Mutating a nanobody against a HARE-type helix-turn-helix domain

Our target was an HTH HARE-type domain-containing protein from Mycoplasmatota, and this sequence may represent just one domain of it: MKTMLDLAIEFLSENKDQDYEFDQIFNHVEENLKSSWEANFVSDRNNYEQVRTKKLGELYRLLTVDGSFIRTHEGLWQLNQQKFN

The binder was a nanobody, and it started out like this: EVQLVESGGGLVQAGGSLRLSCAASGFTSDDLLFYWYRQAPGKEREWVAAIFLDDYTIYADSVKGRFTISRDNSKNTVYLQMNSLKPEDTAVYYCNVLAWRSDFDYDDYWGQGTQVTVSS

Predicted structure:
């Protein structure tokens, strides 16, 4: 089963010459994990929008703290190519 | 002891402005993600804005261009500047913090809320 980390790396790997907005990466992650989030986290106390906003924060933190990712000074994201060579 | 204290709510005329504060104390982690939510009577709690690491900000569509979230790290305080207020912005506004302990684990804290009432 793919994690947020796996999906983010997968998305950025499709074209390493491009930089992407955070929202583009999140949309890819969401497309792949939405059903799992609905099954595991949505409840009477947490609707899908609330779950999604937490997942936004989780992904953004992951990109920021994990060494696999670089944020450009324009605020876009790419893989850390030294980590994958 | 962890505490989140919201302040700055009140009664304001439509078109007016308010600035909310969320003062955070007692956290042992610097890895904090801040959210503002709101809940009107009889409605589900809805997300308003967030500020993440590196001061990355995001907003719900209903407030984009009118609300601004910001942070003062020296005071461990997050602000929500609300401009061009509308009656539909009337709600209790809650500060919410995700405090990360590790890559896989975080605590979720909520404030008690502050009332914002916008009259027409």
């Amino acid at each position: 089963m793919k994690t947020m980390l796996d999906l983010a790396i997968e998305f950025l790997s499709e074209n390493k010459d491009q930089d992407y907005e955070f929202d583009q990466i999140f949309n890819h992650v969401e497309e792949n994990l939405k059903s799992s989030w609905e099954a595991n986290f949505v409840s009477d106390r947490n609707n899908y929008e609330q779950v999604r906003t937490k997942k936004l924060g989780e992904l953004y933190r992951l990109l920021t703290v994990d060494g696999s990712f670089i944020r450009t000074h324009e605020g876009l994201w790419q893989l850390n190519q030294q980590k994958f060579n | 002891e962890v505490q989140l204290v919201e302040s700055g709510g009140g009664l304001v005329q439509a078109g007016g402005s308010l600035r909310l504060s969320c003062a955070a104390s007692g956290f042992t982690s610097d890895d904090l993600l801040f959210y503002w939510y709101r809940q009107a009577p009889g409605k589900e709690r809805e997300w308003v804005a967030a500020i993440f690491l590196d001061d990355y900000t995001i907003y719900a569509d209903s407030v984009k261009g009118r609300f601004t979230i910001s942070r003062d790290n020296s005071k461990n305080t997050v602000y929500l500047q609300m401009n061009s207020l509308k009656p539909e912005d009337t709600a209790v506004y809650y500060c919410n913090v995700l405090a990360w302990r590790s890559d896989f684990d975080y605590d979720d804290y909520w404030g008690q809320g502050t009332q914002v009432t916008v009259s027409s």

The site was mostly helical. With each chain numbered sequentially, the target offered a nonpolar patch at Phe22, Leu56, Gly57 and Tyr60, with Thr53 and Thr64 nearby and charges at Lys54, Glu58 and Arg61. The nanobody began with CDR2 over the patch, while CDR1 and CDR3 met the charges.

All the structures and binding outcomes you will meet here were computed, and none was measured. Each trial mutated the best binder so far, which I'll call the template, and was compared with it.

Trial 1. Leu33→Ser/Leu53→Ile made predicted binding weaker. In CDR1, Leu33 had rested against the target's Gly57, and the small, polar serine found no lasting partner. In CDR2, Ile53 kept the target's Thr64 but exchanged Arg61 for Tyr60. Glycine leaves a helix surface open for a side chain to cover, so uncovering it may have been costly, though the mutations weren't separated.

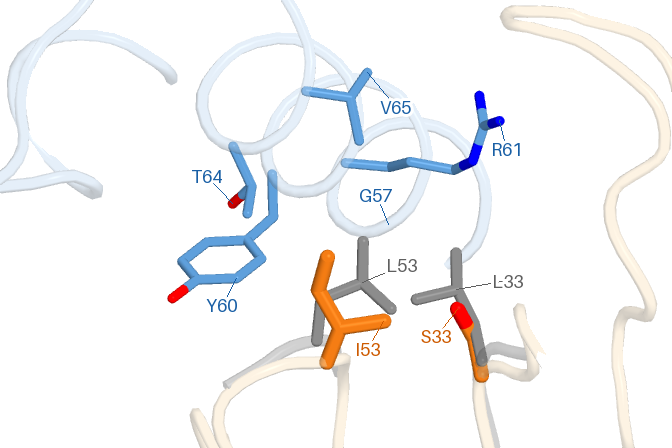
Leu33→Ser/Leu53→Ile beside target Gly57, Tyr60, Arg61 and Thr64, with old side chains gray, new ones orange and target residues blue. Here and below, any dashes link polar atoms that lie close in one sampled model; the text counts only contacts that most of the models share.

Trial 2. What Tyr35→Phe/Asp54→Ser/Tyr56→Arg did to predicted binding was reduce it sharply. Tyr35, in CDR1, had hydrogen-bonded to the backbone of target Thr53, which phenylalanine cannot do. In CDR2, Asp54 had only grazed the target, while Tyr56 had lain against its Phe22 and Tyr60. The variant couldn't be placed reliably, so there were no new contacts to interpret.

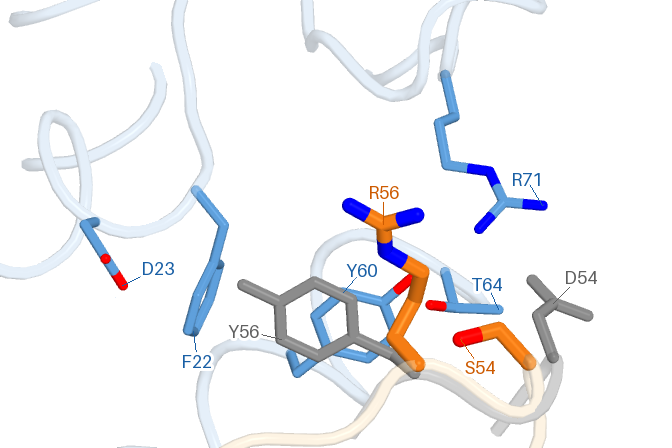
Asp54→Ser/Tyr56→Arg, laid onto the template's pose, near target Phe22, Tyr60, Thr64 and Arg71.

Trial 3. Scoring Tyr35→Ile suggested poorer binding to the target. Isoleucine still touched target Thr53, but gave up the backbone hydrogen bond and the contact with Lys54. The binder's Leu53 also came away from target Arg61 and Thr64, although its Asp54 gained a hydrogen bond to target Tyr60. In this setting, tyrosine's reach and hydroxyl seemed useful.

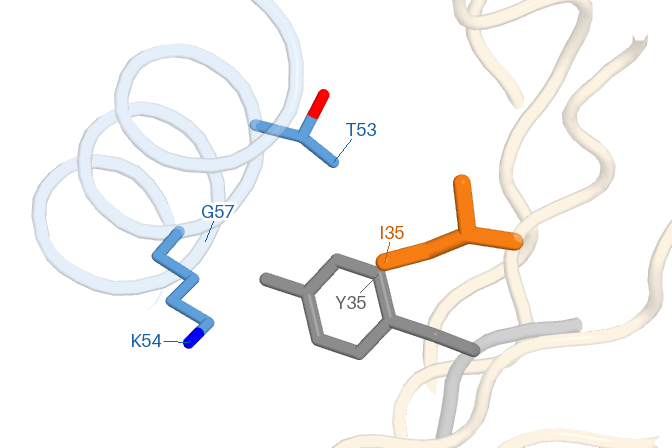
Tyr35→Ile with target Thr53, Lys54 and Gly57.

Trial 4. Tyr56→Leu made modelled binding much weaker. Leucine held on to the target's Tyr60 but not Phe22. Farther off, the binder's Tyr35 lost its hydrogen bond, and its Ile58 left target Leu56. The broad ring may have helped seat the whole binder on this template.

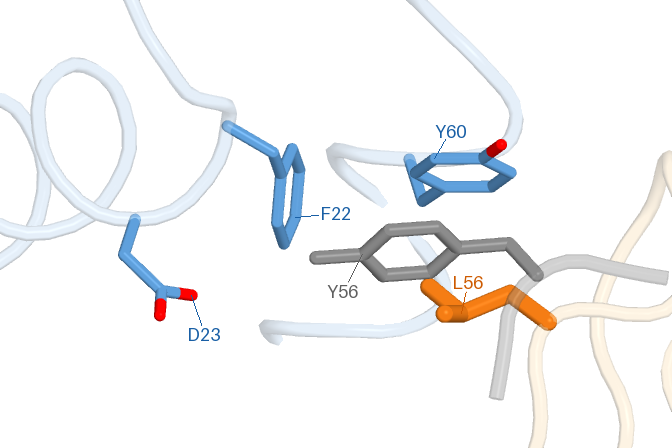
Tyr56→Leu with target Phe22, Asp23 and Tyr60.

Trial 5. The predicted effect of Phe52→Val was to reduce binding. This CDR2 ring had spanned the target's Leu56, Gly57 and Tyr60, whereas valine reached only Tyr60, and the binder's Tyr35 again lost its hydrogen bond. Valine is nonpolar too, but was probably too short to cover the patch.

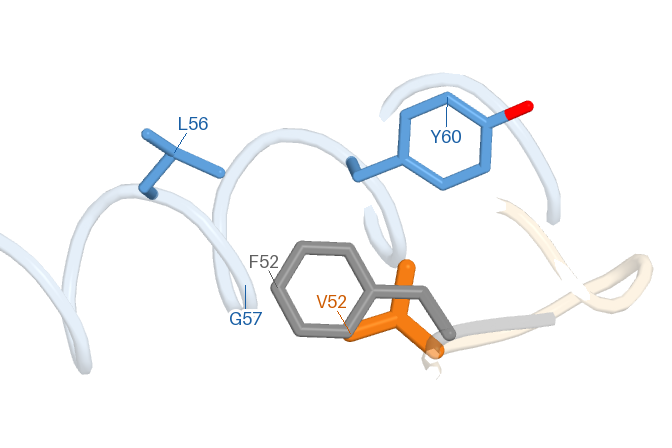
Phe52→Val with target Leu56, Gly57 and Tyr60.

Trial 6. Scoring Tyr35→Gly/Tyr56→Pro suggested far poorer binding, and no dependable complex emerged. The binder had lost the ring that met target Thr53 and Lys54, along with the one that met Phe22 and Tyr60. Glycine loosens a backbone and proline constrains it, so the binder's own shape may also have suffered.

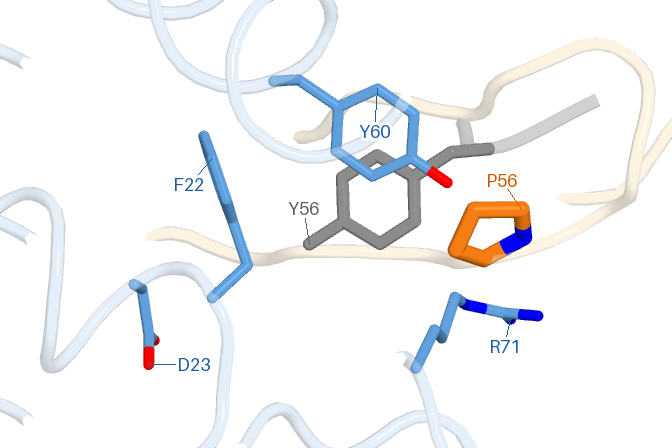
Tyr56→Pro near target Phe22, Tyr60 and Arg71.

Trial 7. Tyr56→Leu/Asn96→Leu left predicted binding about the same, so the template stayed. In CDR3, Leu96 gave up asparagine's hydrogen bond to target Lys54. Yet the binder's Leu56 now reached both target Phe22 and Tyr60, its Phe52 also met Phe22, and its Tyr35 bonded to the backbone of target Gly57. Compare trial 4: changing position 96 offset the penalty, perhaps by letting the binder settle differently.

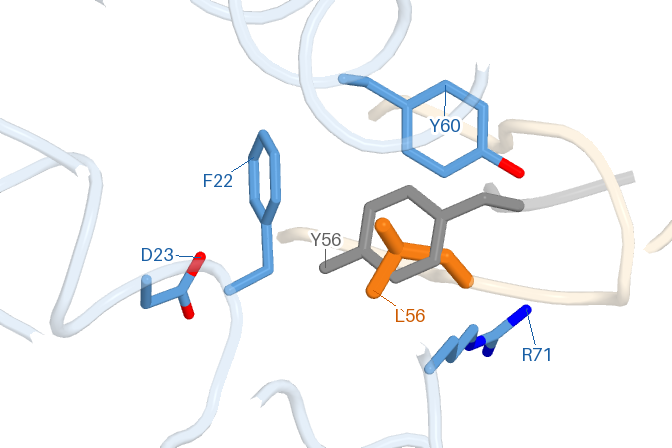
Tyr56→Leu with target Phe22, Tyr60 and Arg71.

Trial 8. What Phe52→Gln/Asn96→Asp did to computed binding was lower it. Asp96 turned the hydrogen bond with target Lys54 into a salt bridge, but Gln52, like valine before it, touched only target Tyr60. The binder's Tyr35 and Tyr106 also lost their hydrogen bonds. The new charge pair apparently couldn't make up for a poorly covered nonpolar patch.

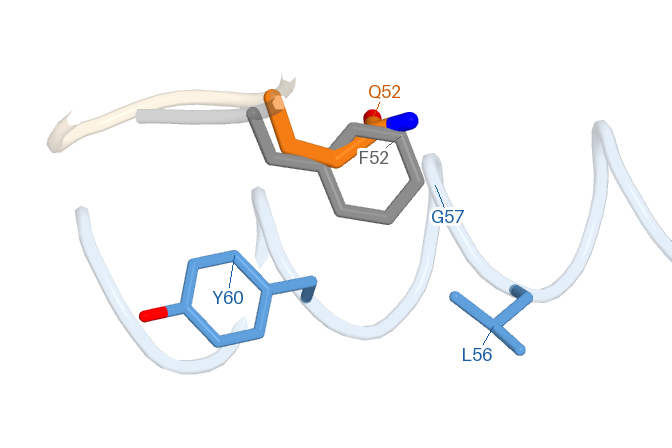
Phe52→Gln with target Leu56, Gly57 and Tyr60.

Trial 9. Scoring Trp100→Phe suggested better binding, and this variant became the template. The smaller CDR3 ring lay against target Glu58 and Arg61, just as tryptophan had, and the binder's Asp103 gained contact with target Leu62. Perhaps the loop fitted more closely with less bulk, though the contacts explained little of the gain.

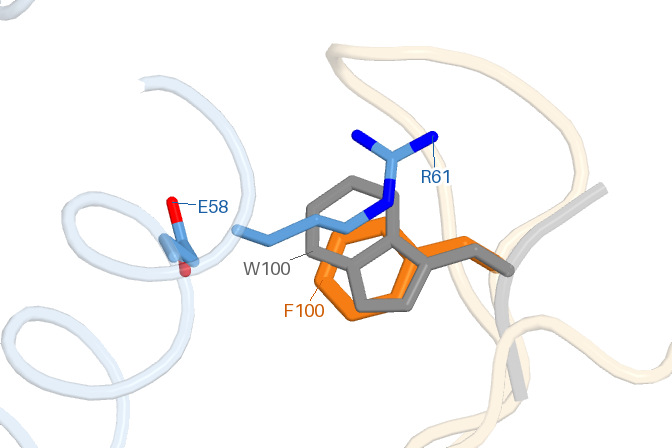
Trp100→Phe with target Glu58 and Arg61.

Trial 10. Ile58→Met made predicted binding essentially no different, and wasn't kept. At this CDR2 position, both side chains leaned on the target's Leu56. Methionine is longer and more flexible, but here it found nothing new to touch.

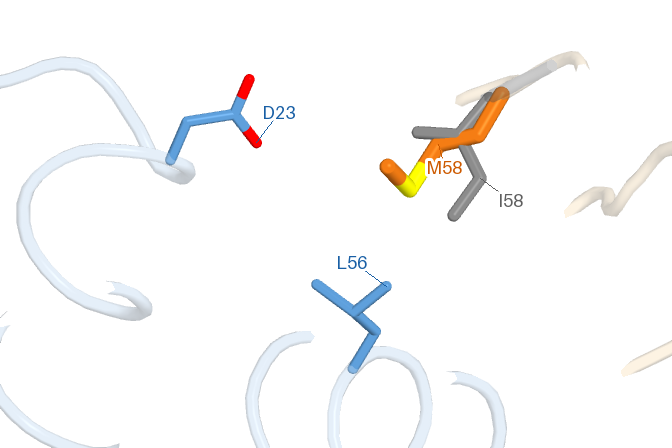
Ile58→Met with target Asp23 and Leu56.

Trial 11. Asp31→Ile/Tyr56→Ser/Tyr106→Gln reduced expected binding greatly, leaving no trustworthy placement on the target. Asp31, in CDR1, had formed a salt bridge with target Arg61, and Tyr106, in CDR3, had hydrogen-bonded to target Glu58. Tyr56 had covered the aromatic patch. With the charge and both rings removed together, no single mutation could be blamed.

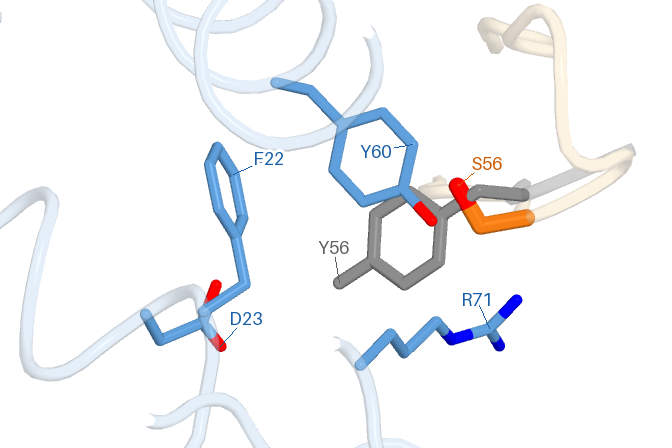
Tyr56→Ser, laid onto the template's pose, near target Phe22, Tyr60 and Arg71.

Trial 12. Scoring Tyr35→Ile/Leu53→Ile suggested poorer binding. Ile35 touched target Thr53 without tyrosine's hydrogen bond, although the framework's Tyr37 supplied one. The binder's Ile53 had no consistent partner where leucine had met target Arg61 and Thr64, and its Leu33 slipped off target Gly57. These β-branched replacements seemed to leave CDR1 and CDR2 less well seated.

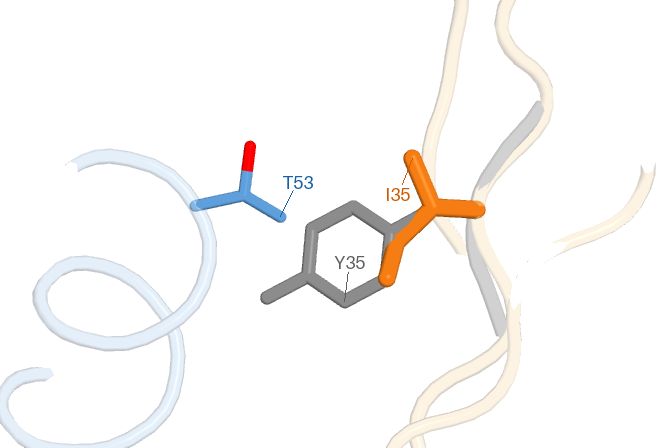
Tyr35→Ile by target Thr53, with the old binder laid onto the new pose.

Trial 13. Phe52→Leu/Asp54→Gly/Asp108→Glu left modelled binding roughly unchanged, and the template stood. Leu52 lost target Leu56 but still covered Gly57 and Tyr60, more than valine or glutamine had managed. Gly54 removed a side chain that had hardly engaged the target, and Glu108, in CDR3, preserved the salt bridge to target Lys54. Keeping nonpolar bulk and negative charge in place probably explained the tolerance.

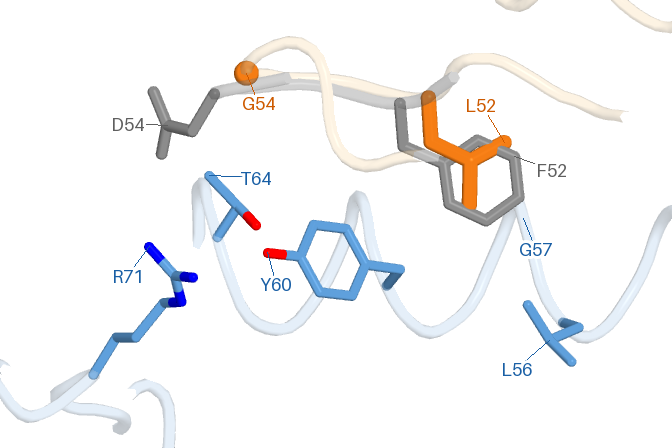
Phe52→Leu/Asp54→Gly near target Leu56, Gly57, Tyr60 and Thr64.

Trial 14. What Asp31→Glu/Tyr56→Glu/Leu98→Val did to predicted binding was cut it steeply. Glu31 kept the salt bridge to target Arg61, and Val98, in CDR3, still touched target Lys54. The binder's Glu56 retained target Tyr60 and paired with Arg71, but abandoned Phe22. As in trial 4, the binder's Tyr35 hydrogen bond and Ile58 contact vanished, making position 56 the likeliest cause despite its new salt bridge.

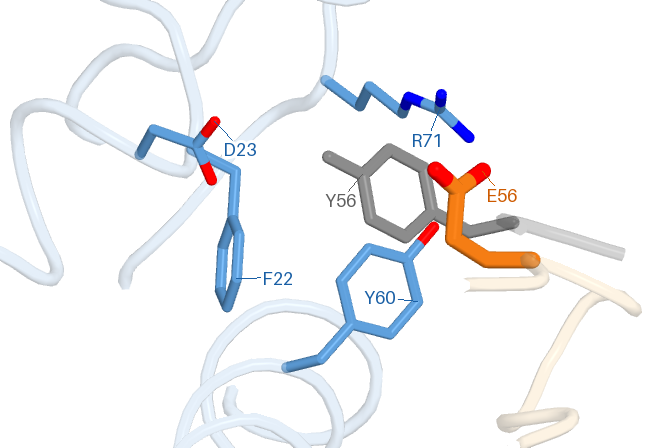
Tyr56→Glu with target Phe22, Tyr60 and Arg71.

Trial 15. Scoring Leu33→Glu/Tyr35→Ile/Leu53→Ile suggested better binding, and all three mutations entered the template. Glu33 traded the contact with target Gly57 for a salt bridge to Arg61. The binder's Ile35 now met target Thr53 and Lys54, and its Ile53 lay across target Tyr60, Arg61 and Thr64. Trial 12 differed only in lacking Glu33, so the glutamate made the difference in this background, plausibly by holding the binder where both isoleucines fitted.

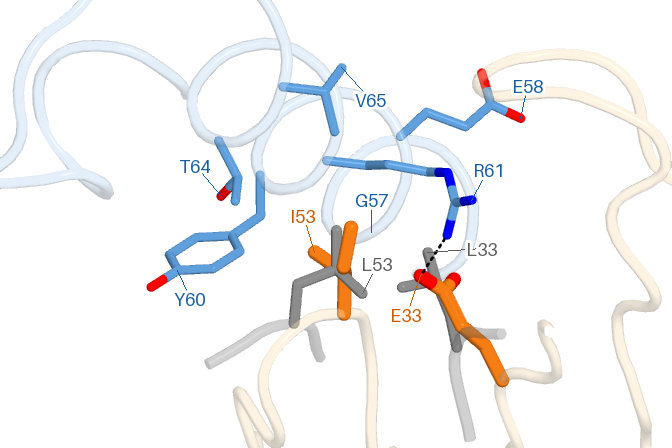
Leu33→Glu/Leu53→Ile with target Gly57, Tyr60, Arg61 and Thr64.

Trial 16. Ile35→Ser made predicted binding far weaker. Isoleucine had nestled against target Thr53 and Lys54, while serine only brushed Thr53. The framework gained some contacts, but the binder's Phe52 left target Gly57 and its Ile53 left target Tyr60. Position 35 apparently needed bulk, and a hydroxyl on a short side chain was no substitute.

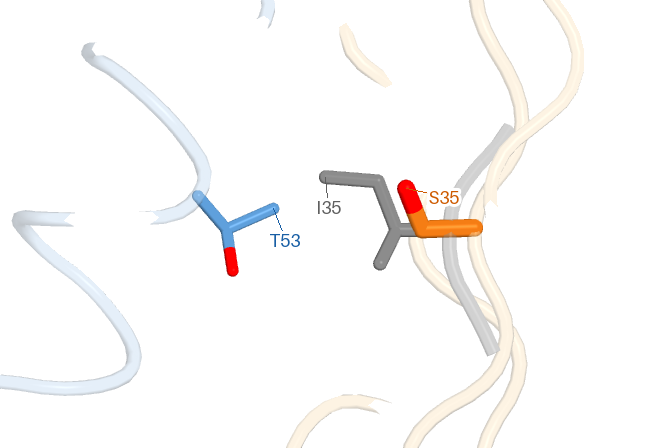
Ile35→Ser by target Thr53, with the old binder laid onto the new pose.

Trial 17. The computed effect of Tyr106→Phe/Asp108→Leu was a large drop in binding. Phe106 touched target Lys54 and Glu58 but couldn't hydrogen-bond to the glutamate. Leu108 lay against target Gln50, Thr53 and Lys54, with no salt bridge. The binder shifted, and its Ile35 left target Thr53. Nonpolar contact seemed a poor replacement for these polar links, though I can't say which mattered more.

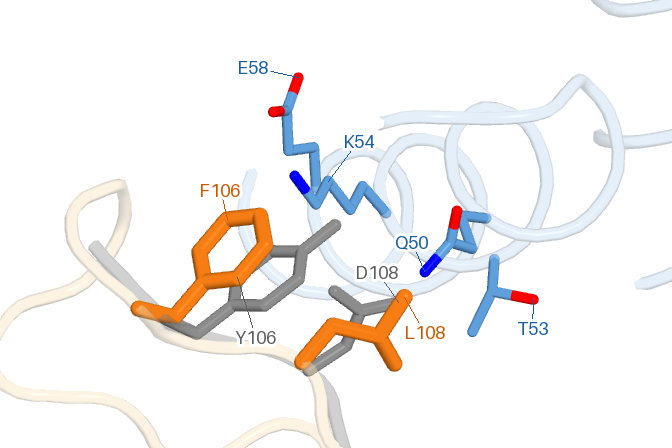
Tyr106→Phe/Asp108→Leu near target Gln50, Thr53, Lys54 and Glu58, with the old binder laid onto the new pose.

Trial 18. Scoring Tyr56→Asn suggested much poorer binding, with no convincing arrangement of the complex. Tyrosine had been lying against target Phe22 and Tyr60, and a short, polar amide presumably offered them too little surface. Because this mutation stood alone, the loss could be traced to position 56.

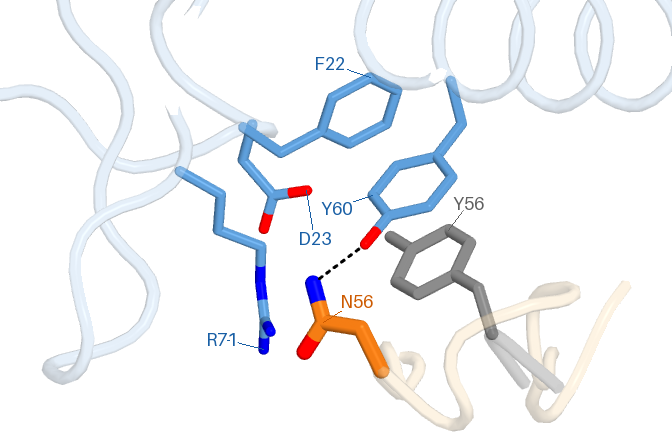
Tyr56→Asn near target Phe22, Tyr60 and Arg71.

Trial 19. Thr57→Lys/Ile58→Met made predicted binding stronger, and both mutations were kept. In CDR2, neither threonine nor lysine at 57 held a contact. The binder's Ile58 had only skimmed the target, whereas Met58 reached target Phe22 and Leu56. Its Tyr56 let go of Phe22, and its Phe104 gained target Arg61. Methionine's reach was a plausible explanation, but it had been neutral in trial 10, so the lysine or the changed template may have contributed.

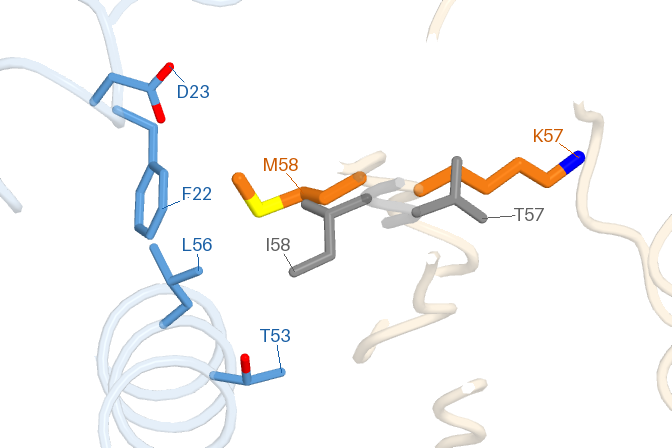
Thr57→Lys/Ile58→Met near target Phe22, Thr53 and Leu56.

That gave the best design overall, carrying Leu33→Glu/Tyr35→Ile/Leu53→Ile/Thr57→Lys/Ile58→Met/Trp100→Phe. It had a confidently modelled interface and was predicted to bind far better than the start: EVQLVESGGGLVQAGGSLRLSCAASGFTSDDLEFIWYRQAPGKEREWVAAIFIDDYKMYADSVKGRFTISRDNSKNTVYLQMNSLKPEDTAVYYCNVLAFRSDFDYDDYWGQGTQVTVSS

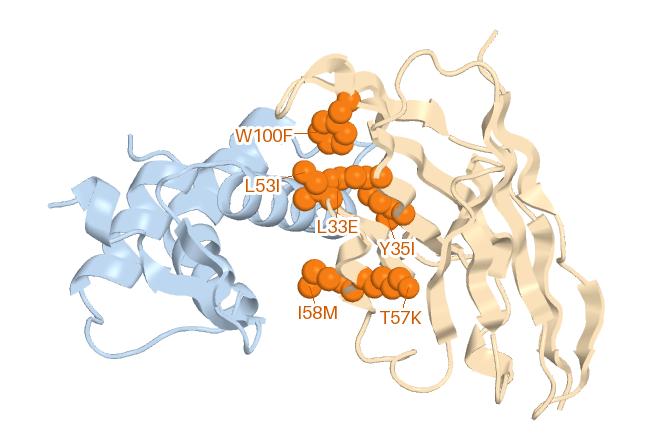
The final complex, with the target pale blue, the binder pale orange and the side chains that differ from the start as orange spheres.

So what did this target want? Around its Arg61, the predictions favored acidic side chains at binder positions 31 and 33, with nonpolar support from Ile53, Phe100 and Phe104. They also favored keeping an acid at binder position 108 opposite target Lys54, and the binder's Tyr106 hydroxyl opposite target Glu58.

Over the target's Phe22, Leu56, Gly57 and Tyr60, the predictions favored broad nonpolar cover from the binder: phenylalanine or perhaps leucine at 52, tyrosine at 56 and, in the final setting, methionine at 58. Leucine at 56 was tolerated only alongside Leu96. Against target Thr53, binder position 35 did best with bulk, either tyrosine or, once Glu33 was present, isoleucine.

The predictions argued against small or polar replacements at binder positions 35, 52 and 56, and against stripping the polar groups from 106 and 108 together. They also cautioned against judging a mutation apart from its neighbors, or trusting a new salt bridge that came at the expense of the nonpolar patch.